# Side-chain swaps in an antibody Fv against succinate dehydrogenase

The surface that this antibody Fv covers on its target, a Rhodobacterales succinate dehydrogenase or possibly one domain of it, is built mainly from two helical stretches. Alanines, valines, an isoleucine and a tyrosine offer nonpolar packing, with charged side chains interspersed. All structures here are computer models, and every effect on binding is predicted from them rather than measured.

Target sequence: MRRVTLIIASLAALGACSELSAEGDRIARASAKGVVNGVVANQFPGMNVAPITDCIIDNAAISEVYMIAEAAVVGPTPATSQLILDIAQRPATVECAANTALDSVLLGVR

Starting design: VH: EVQLQQSGTVLARPGASVKMSCEASGYLSPFQVMHWVKQRPGQGLEWIGAISLESGNTSYIQKFKGKAKLTAVTSTTSVYMELSSLTNEDSAVYYCTLSNIPYMENYWGQGTLVTVSA VL: EIVLTQSPVTLSVTPGDSVSLSCRASRDINELLHWFQQTSHESPRLLIKYADILDSGIPSRFSGSGSGTDFTLSINSVETEDFGMYFCQQVFNTPHTFGGGTKLEIK

Predicted starting complex, target first:
Amino acid sequence: MRRVTLIIASLAALGACSELSAEGDRIARASAKGVVNGVVANQFPGMNVAPITDCIIDNAAISEVYMIAEAAVVGPTPATSQLILDIAQRPATVECAANTALDSVLLGVR
Amino acid sequence: EVQLQQSGTVLARPGASVKMSCEASGYLSPFQVMHWVKQRPGQGLEWIGAISLESGNTSYIQKFKGKAKLTAVTSTTSVYMELSSLTNEDSAVYYCTLSNIPYMENYWGQGTLVTVSA
Amino acid sequence: EIVLTQSPVTLSVTPGDSVSLSCRASRDINELLHWFQQTSHESPRLLIKYADILDSGIPSRFSGSGSGTDFTLSINSVETEDFGMYFCQQVFNTPHTFGGGTKLEIK
């Protein structure tokens, strides 16, 4: 009977393959956007959530982005939703979202 | 190199169930997700669902919810798909495919032919 | 569910011709699109991942482009082994739907 040993190594150890990590990082962030949009839209119905989504992704650790990106494939769980909401409540995320909302109002002609 | 080996051809009667397997060999990178794809003769590719090898979480296209069941065994690199209440419409080749996002890897099995006939 | 529309349905060409195959998504899927080749009754083969990244071992005559809703697979100087079916797949959201395919056939 073969055994699968899932070793979750730190990203720093996996980051020794920096070229692959950079592309995987970019793709994981793109994949996570759909999941974050869905969770945030449930919290703020009728609102354009794209700017908030970017703020959440930008203020997530890379391991958190990978976990969210997996949910794009297998669907979000309550743990996925809680993680996204926790990131959304971080001071840096709130500041990012507030600045983005202010920029949208000030540049509303665009 | 990762290789995916699928179980052999299935001959089944309408109303039965079938359980097929997909086994990965070689070193697996983290964050692997096993997907299942259906192809009826002379037709295109249809995504069925996926299972995370790490978490066991699953997703299905609506058409296959309640029809297909994906499971993984934590002590092996094997994933199983069970199709229930078989009809002639289930006659197809079923592929497993393994992918991850951080490493941008994608592997395909050889396919399992399922034939449902009275 | 995201619909992928491939065109043309069939493309008849002579070896040596250069061709482009189209895949159009029903909504913005960023760059999260794969291209597969299926020749004869074998498993599909990944050609292009994430719109424009050539998979390992795929000849450089294949290239991909596009983002958002419009994607193109290009084959520069078609070779005899290239004839077969080509499918696009979006990996933006579940279900990870496929296009209907384009048949590349010899003229």

Numbering runs sequentially along each chain and follows no antibody convention. At the start, the heavy chain meets target Y66, E70, V73 and V74, and its CDR-H3 also reaches across to target E23, I27 and A28. The light chain engages target R26, I27, A30, S31 and V73. Each step modifies the working design, meaning the best so far, and is compared with it.

## Step 1. Heavy-chain S55N and Y103N

Introduced together, heavy-chain S55N and Y103N are predicted to impair binding. Beforehand, S55 in CDR-H2 only grazes target E70, and Y103 in CDR-H3 has no consistent target contact. The variant cannot be placed reliably on the target, so contacts do not explain the loss, and neither swap can be blamed individually. Both are dropped.

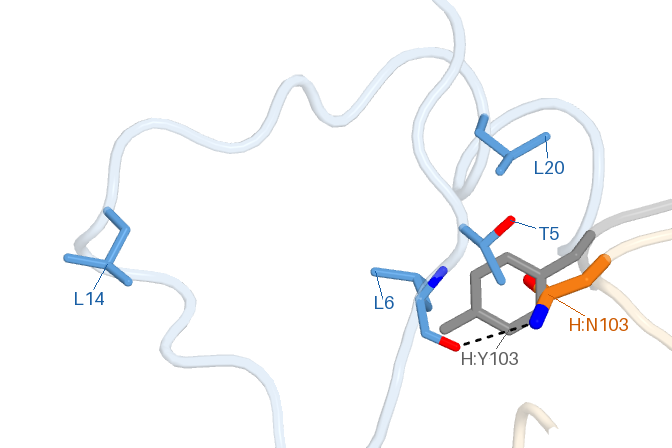
Heavy-chain Y103N is shown with the old side chain in gray, the new one in orange, and target T5, L6, L14 and L20 in blue. Dashes in these pictures mark polar contacts in a single prediction; the text follows the consensus of the predictions, so the two can differ.

## Step 2. Light-chain N93H

Versus the working design, the light-chain N93H variant is predicted to be about as good a binder. Asparagine and histidine both merely brush target A72 from CDR-L3, which suggests that the ring finds little to engage. N93 stays.

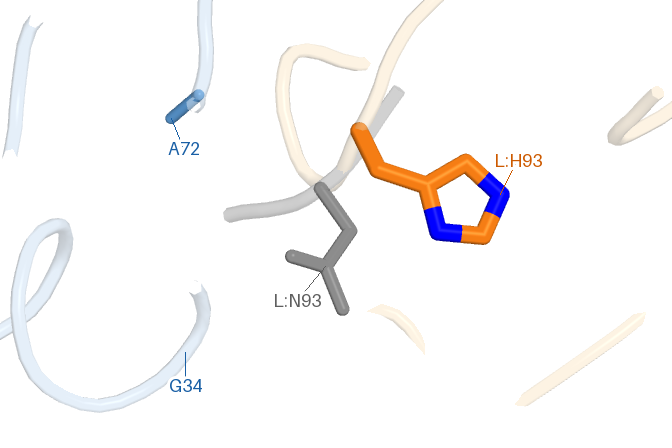
Light-chain N93H is shown with target G34 and A72.

## Step 3. Light-chain L32F

For the binder carrying light-chain L32F, the modelled association is favored over that of the working design. This CDR-L1 residue rests against target A30 and S31 before and after the swap, although the binder's placement shifts. Such small side chains leave a shallow surface that a flat aromatic ring may cover better than leucine does. F32 is carried forward.

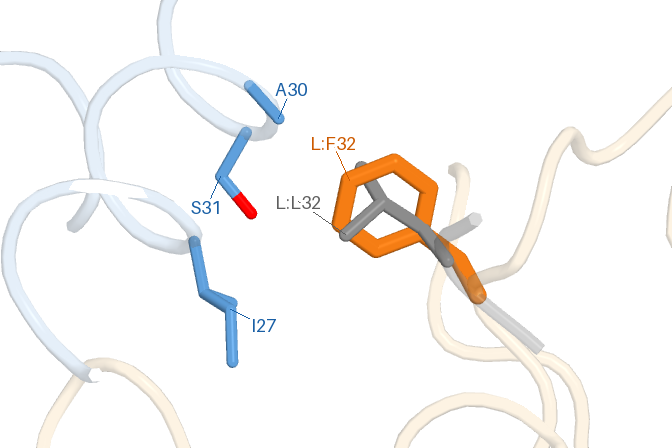
Light-chain L32F is shown with target I27, A30 and S31.

## Step 4. Heavy-chain S59T

The heavy-chain S59T variant is expected to bind about as well as the working design. The pose moves, but threonine lies against target V74 as serine does. Its extra methyl group apparently adds little at this CDR-H2 position, and S59 remains.

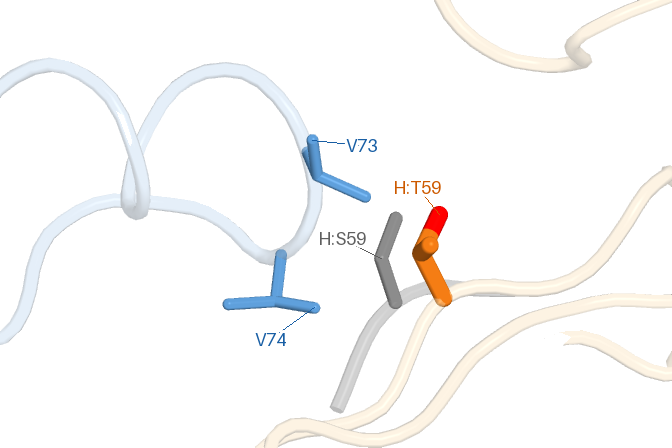
Heavy-chain S59T is shown with target V73 and V74.

## Step 5. Heavy-chain E54R

In the working design, the heavy-chain E54R swap boosts predicted binding. The glutamate in CDR-H2 has no stable partner on the target, whereas arginine forms a salt bridge with target E70. The gain plausibly comes from this pairing, perhaps helped by removing a negative charge near an acidic residue. R54 is kept.

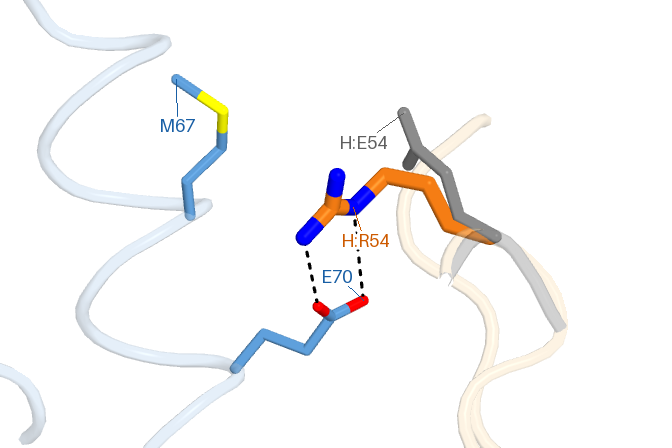
Heavy-chain E54R is shown with target M67 and E70, with the old binder overlaid on the new pose.

## Step 6. Light-chain F32I

Compared with the working design, the light-chain F32I variant is predicted to be a much weaker binder. Phenylalanine covers target A30 and S31, while isoleucine yields no dependable model of the complex. Leucine also made these contacts earlier, so hydrophobicity alone seems insufficient; isoleucine, which branches close to the backbone, may have the less suitable shape. F32 stays.

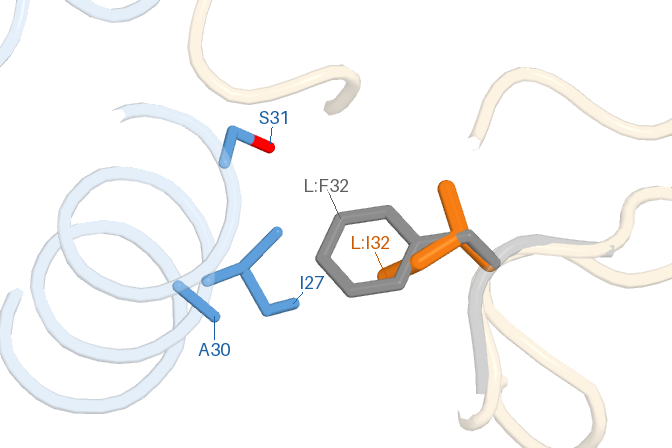
Light-chain F32I is shown with target I27, A30 and S31, with the variant overlaid on the earlier pose.

## Step 7. Heavy-chain I101Y

With heavy-chain I101Y, the computed association is strongly disfavored relative to the working design. Isoleucine in CDR-H3 sits against target A69 and E70, and tyrosine retains A69 but loses E70. Its long, rigid side chain may fit poorly this close to the helix, so the benefit of a ring at one site need not transfer to another. I101 is retained.

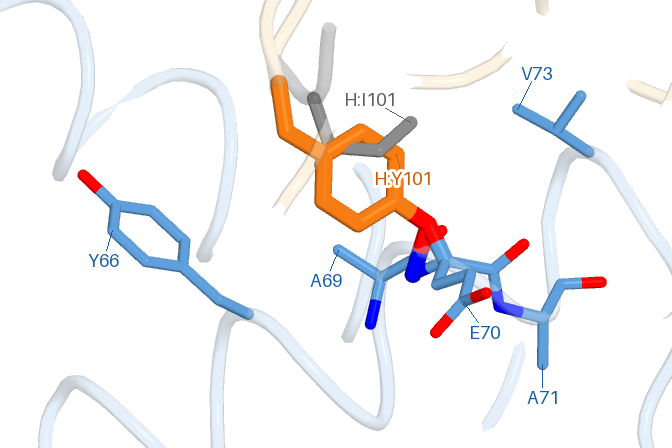
Heavy-chain I101Y is shown with target Y66, A69, E70, A71 and V73.

## Step 8. Light-chain T94Q

The light-chain T94Q variant is expected to hold the target about as tightly as the working design. Threonine in CDR-L3 leans on target V73; with glutamine, this gives way to a hydrogen bond between its backbone and that of target A72. The bond does not use the new side-chain amide, and the exchange may simply balance out. The swap is not adopted.

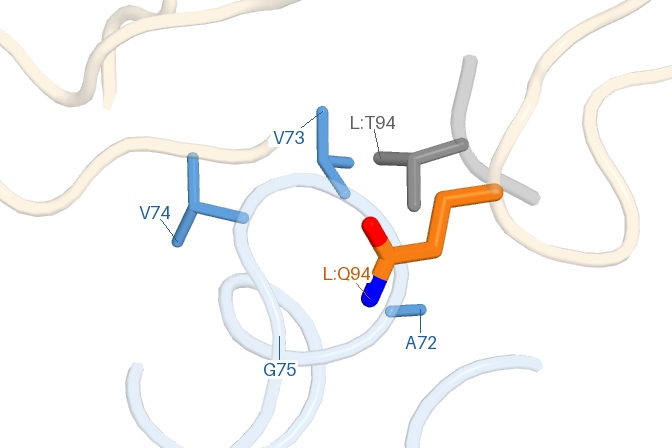
Light-chain T94Q is shown with target A72, V73, V74 and G75.

## Step 9. Light-chain I53V

Placed in the working design, light-chain I53V impairs modelled binding. Isoleucine in CDR-L2 packs against target E23, but valine keeps no regular contact with the target. Being one carbon smaller, it probably falls short of the glutamate, whose methylene groups offer packing surface despite its charged tip. The swap is discarded.

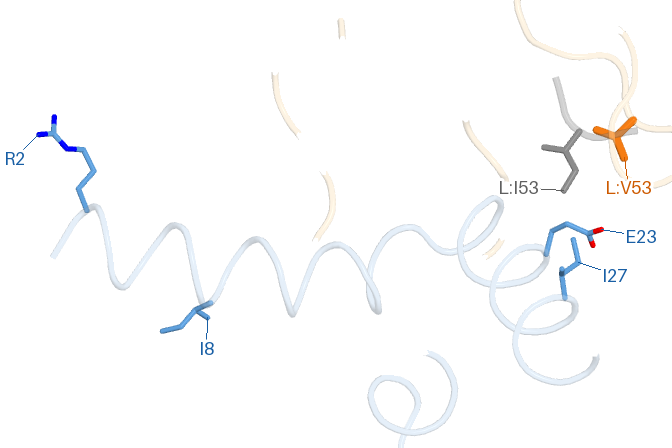
Light-chain I53V is shown with target R2, I8, E23 and I27.

## Step 10. Heavy-chain R54K

Versus the working design, the heavy-chain R54K variant is predicted to be by far the weaker binder. Arginine pairs with target E70, whereas the lysine variant has no trustworthy bound arrangement. Positive charge alone therefore appears inadequate. Arginine's longer reach and planar, hydrogen-bonding guanidinium group may matter, although the contacts cannot account for so large a drop. R54 stays.

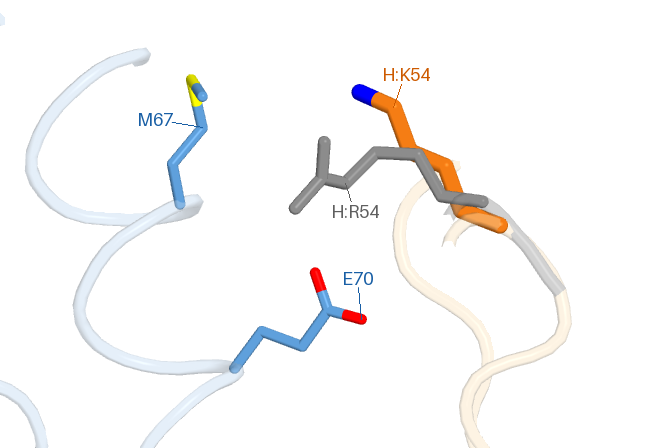
Heavy-chain R54K is shown with target M67 and E70.

## Step 11. Light-chain S56T

For the binder carrying light-chain S56T, predicted association is on par with the working design. The pose changes, but neither residue at this CDR-L2 position engages the target consistently, which fits the neutral result. S56 remains.

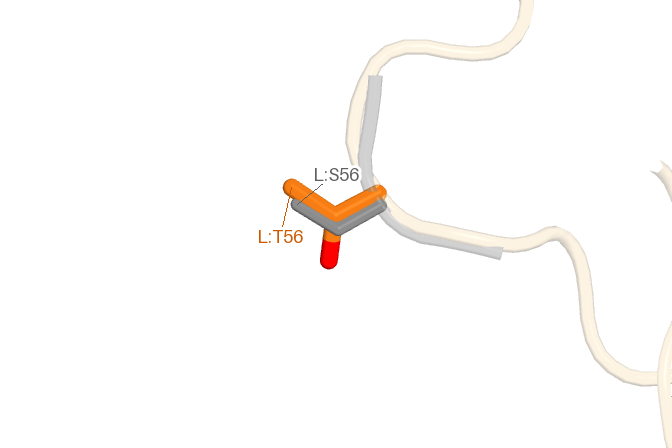
Light-chain S56T is shown with the old binder overlaid on the new pose and no target residue near enough to draw.

## Step 12. Heavy-chain F31I with light-chain I53M and T94S

The variant combining heavy-chain F31I with light-chain I53M and T94S is expected to bind more tightly than the working design. In CDR-H1, heavy-chain I31 keeps the phenylalanine's contact with target Y66 and trades target M67 for E70. Light-chain M53 reaches target E23, as isoleucine does. Light-chain S94 exchanges threonine's packing against target V73 for a hydrogen bond to that residue's backbone, and adds a backbone-to-backbone bond with target A72.

The binder also resettles: heavy-chain P30 gains target Y66, heavy-chain M104 gains target E23 and I27, and heavy-chain P102 leaves target I27 and A28. This step alone cannot apportion the benefit among the swaps. All three are carried forward.

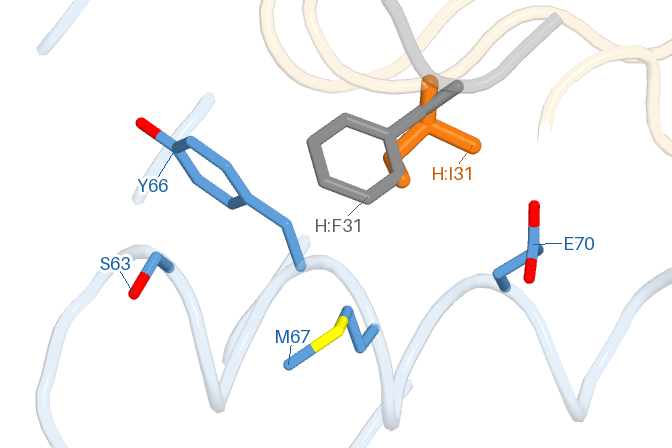
Heavy-chain F31I is shown with target S63, Y66, M67 and E70.

## Step 13. Heavy-chain I31F

Made in the working design, the heavy-chain I31F reversion weakens computed binding. Phenylalanine keeps target Y66 and returns from target E70 to M67. Heavy-chain S52 gains packing against target E70, while heavy-chain P30 loses target Y66. The reversion isolates position 31 and supports isoleucine in this background, possibly because its smaller bulk lets the neighboring proline approach the tyrosine. I31 is retained.

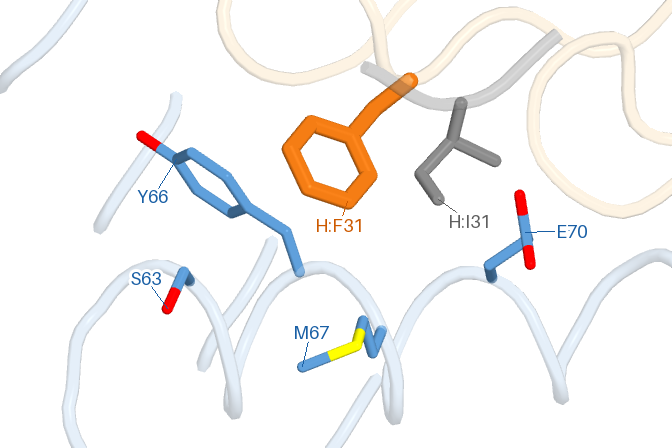
Heavy-chain I31F is shown with target S63, Y66, M67 and E70.

## Step 14. Heavy-chain V33L and N57D

Relative to the working design, the variant with heavy-chain V33L and N57D is predicted to be the stronger binder. The partners are unchanged: position 33 in CDR-H1 contacts target V73, and position 57 in CDR-H2 contacts target V74. Leucine may fill space more fully, and aspartate adds charge with little change in shape, but the contacts do not reveal which swap helps. Both are kept.

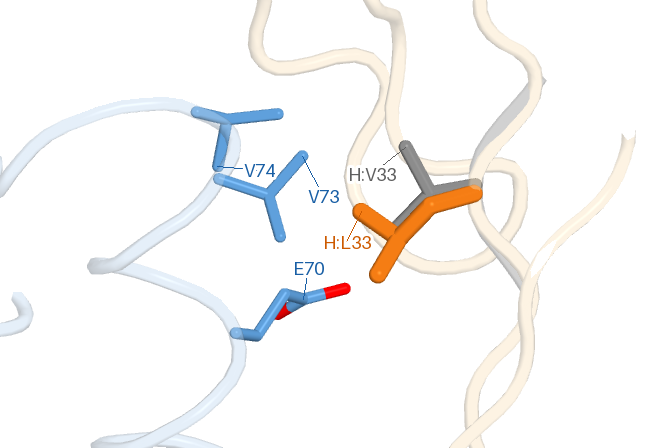
Heavy-chain V33L is shown with target E70, V73 and V74.

## Step 15. Light-chain N93A

With light-chain N93A, modelled association is comparable to that of the working design. Alanine, like asparagine, only skims target A72. Together with the histidine result, this suggests that the side chain here contributes little. N93 stays.

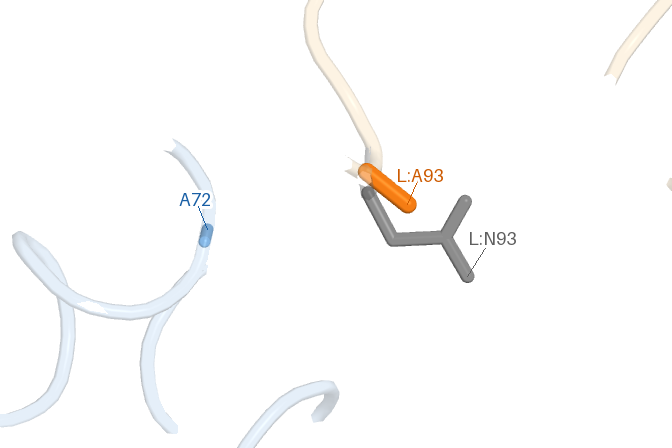
Light-chain N93A is shown with target A72.

## The resulting design

The best design overall comes from step 14. It carries heavy-chain F31I, V33L, E54R and N57D, together with light-chain L32F, I53M and T94S. It is predicted to bind far better than the starting design, and its interface is modelled with confidence.

Final design: VH: EVQLQQSGTVLARPGASVKMSCEASGYLSPIQLMHWVKQRPGQGLEWIGAISLRSGDTSYIQKFKGKAKLTAVTSTTSVYMELSSLTNEDSAVYYCTLSNIPYMENYWGQGTLVTVSA VL: EIVLTQSPVTLSVTPGDSVSLSCRASRDINEFLHWFQQTSHESPRLLIKYADMLDSGIPSRFSGSGSGTDFTLSINSVETEDFGMYFCQQVFNSPHTFGGGTKLEIK

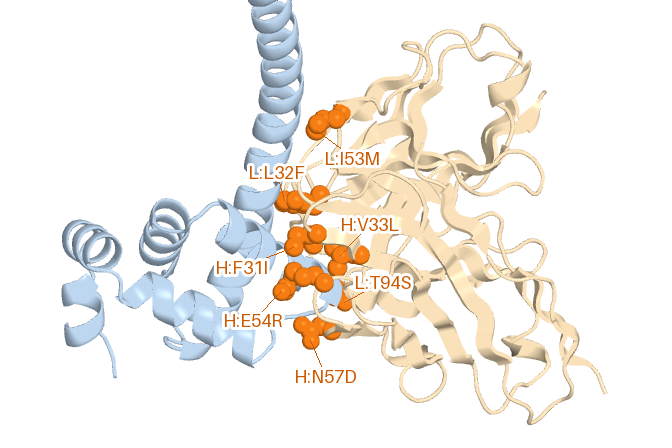
The whole final complex is shown with the target in pale blue, the binder in pale orange, and side chains that differ from the start as orange spheres.

## What this target wants from a binder

Along the target helix bearing Y66 and E70, the predictions favor arginine at heavy-chain 54 for the salt bridge, and compact isoleucines at heavy-chain 31 and 101 for packing. At target A72 to V74, they favor a combination of packing by heavy-chain L33, D57 and S59 and hydrogen bonds from light-chain S94 and H96 to the target backbone, although the separate contributions are unresolved.

On the other helix, the predictions favor phenylalanine at light-chain 32 over target A30 and S31, and a nonpolar side chain at light-chain 53 long enough to reach target E23. Light-chain E31 pairs with target R26, while light-chain Y50 and heavy-chain M104 cover target I27; no swap tests these positions.

Little changes with the swaps tried at light-chain 56 and 93 or heavy-chain 59. The predictions argue against lysine at heavy-chain 54, phenylalanine at heavy-chain 31, tyrosine at heavy-chain 101, isoleucine at light-chain 32, valine at light-chain 53, and paired asparagines at heavy-chain 55 and 103. At the sensitive positions, they favor matching a side chain's reach and shape to the surface as well as its charge or hydrophobicity.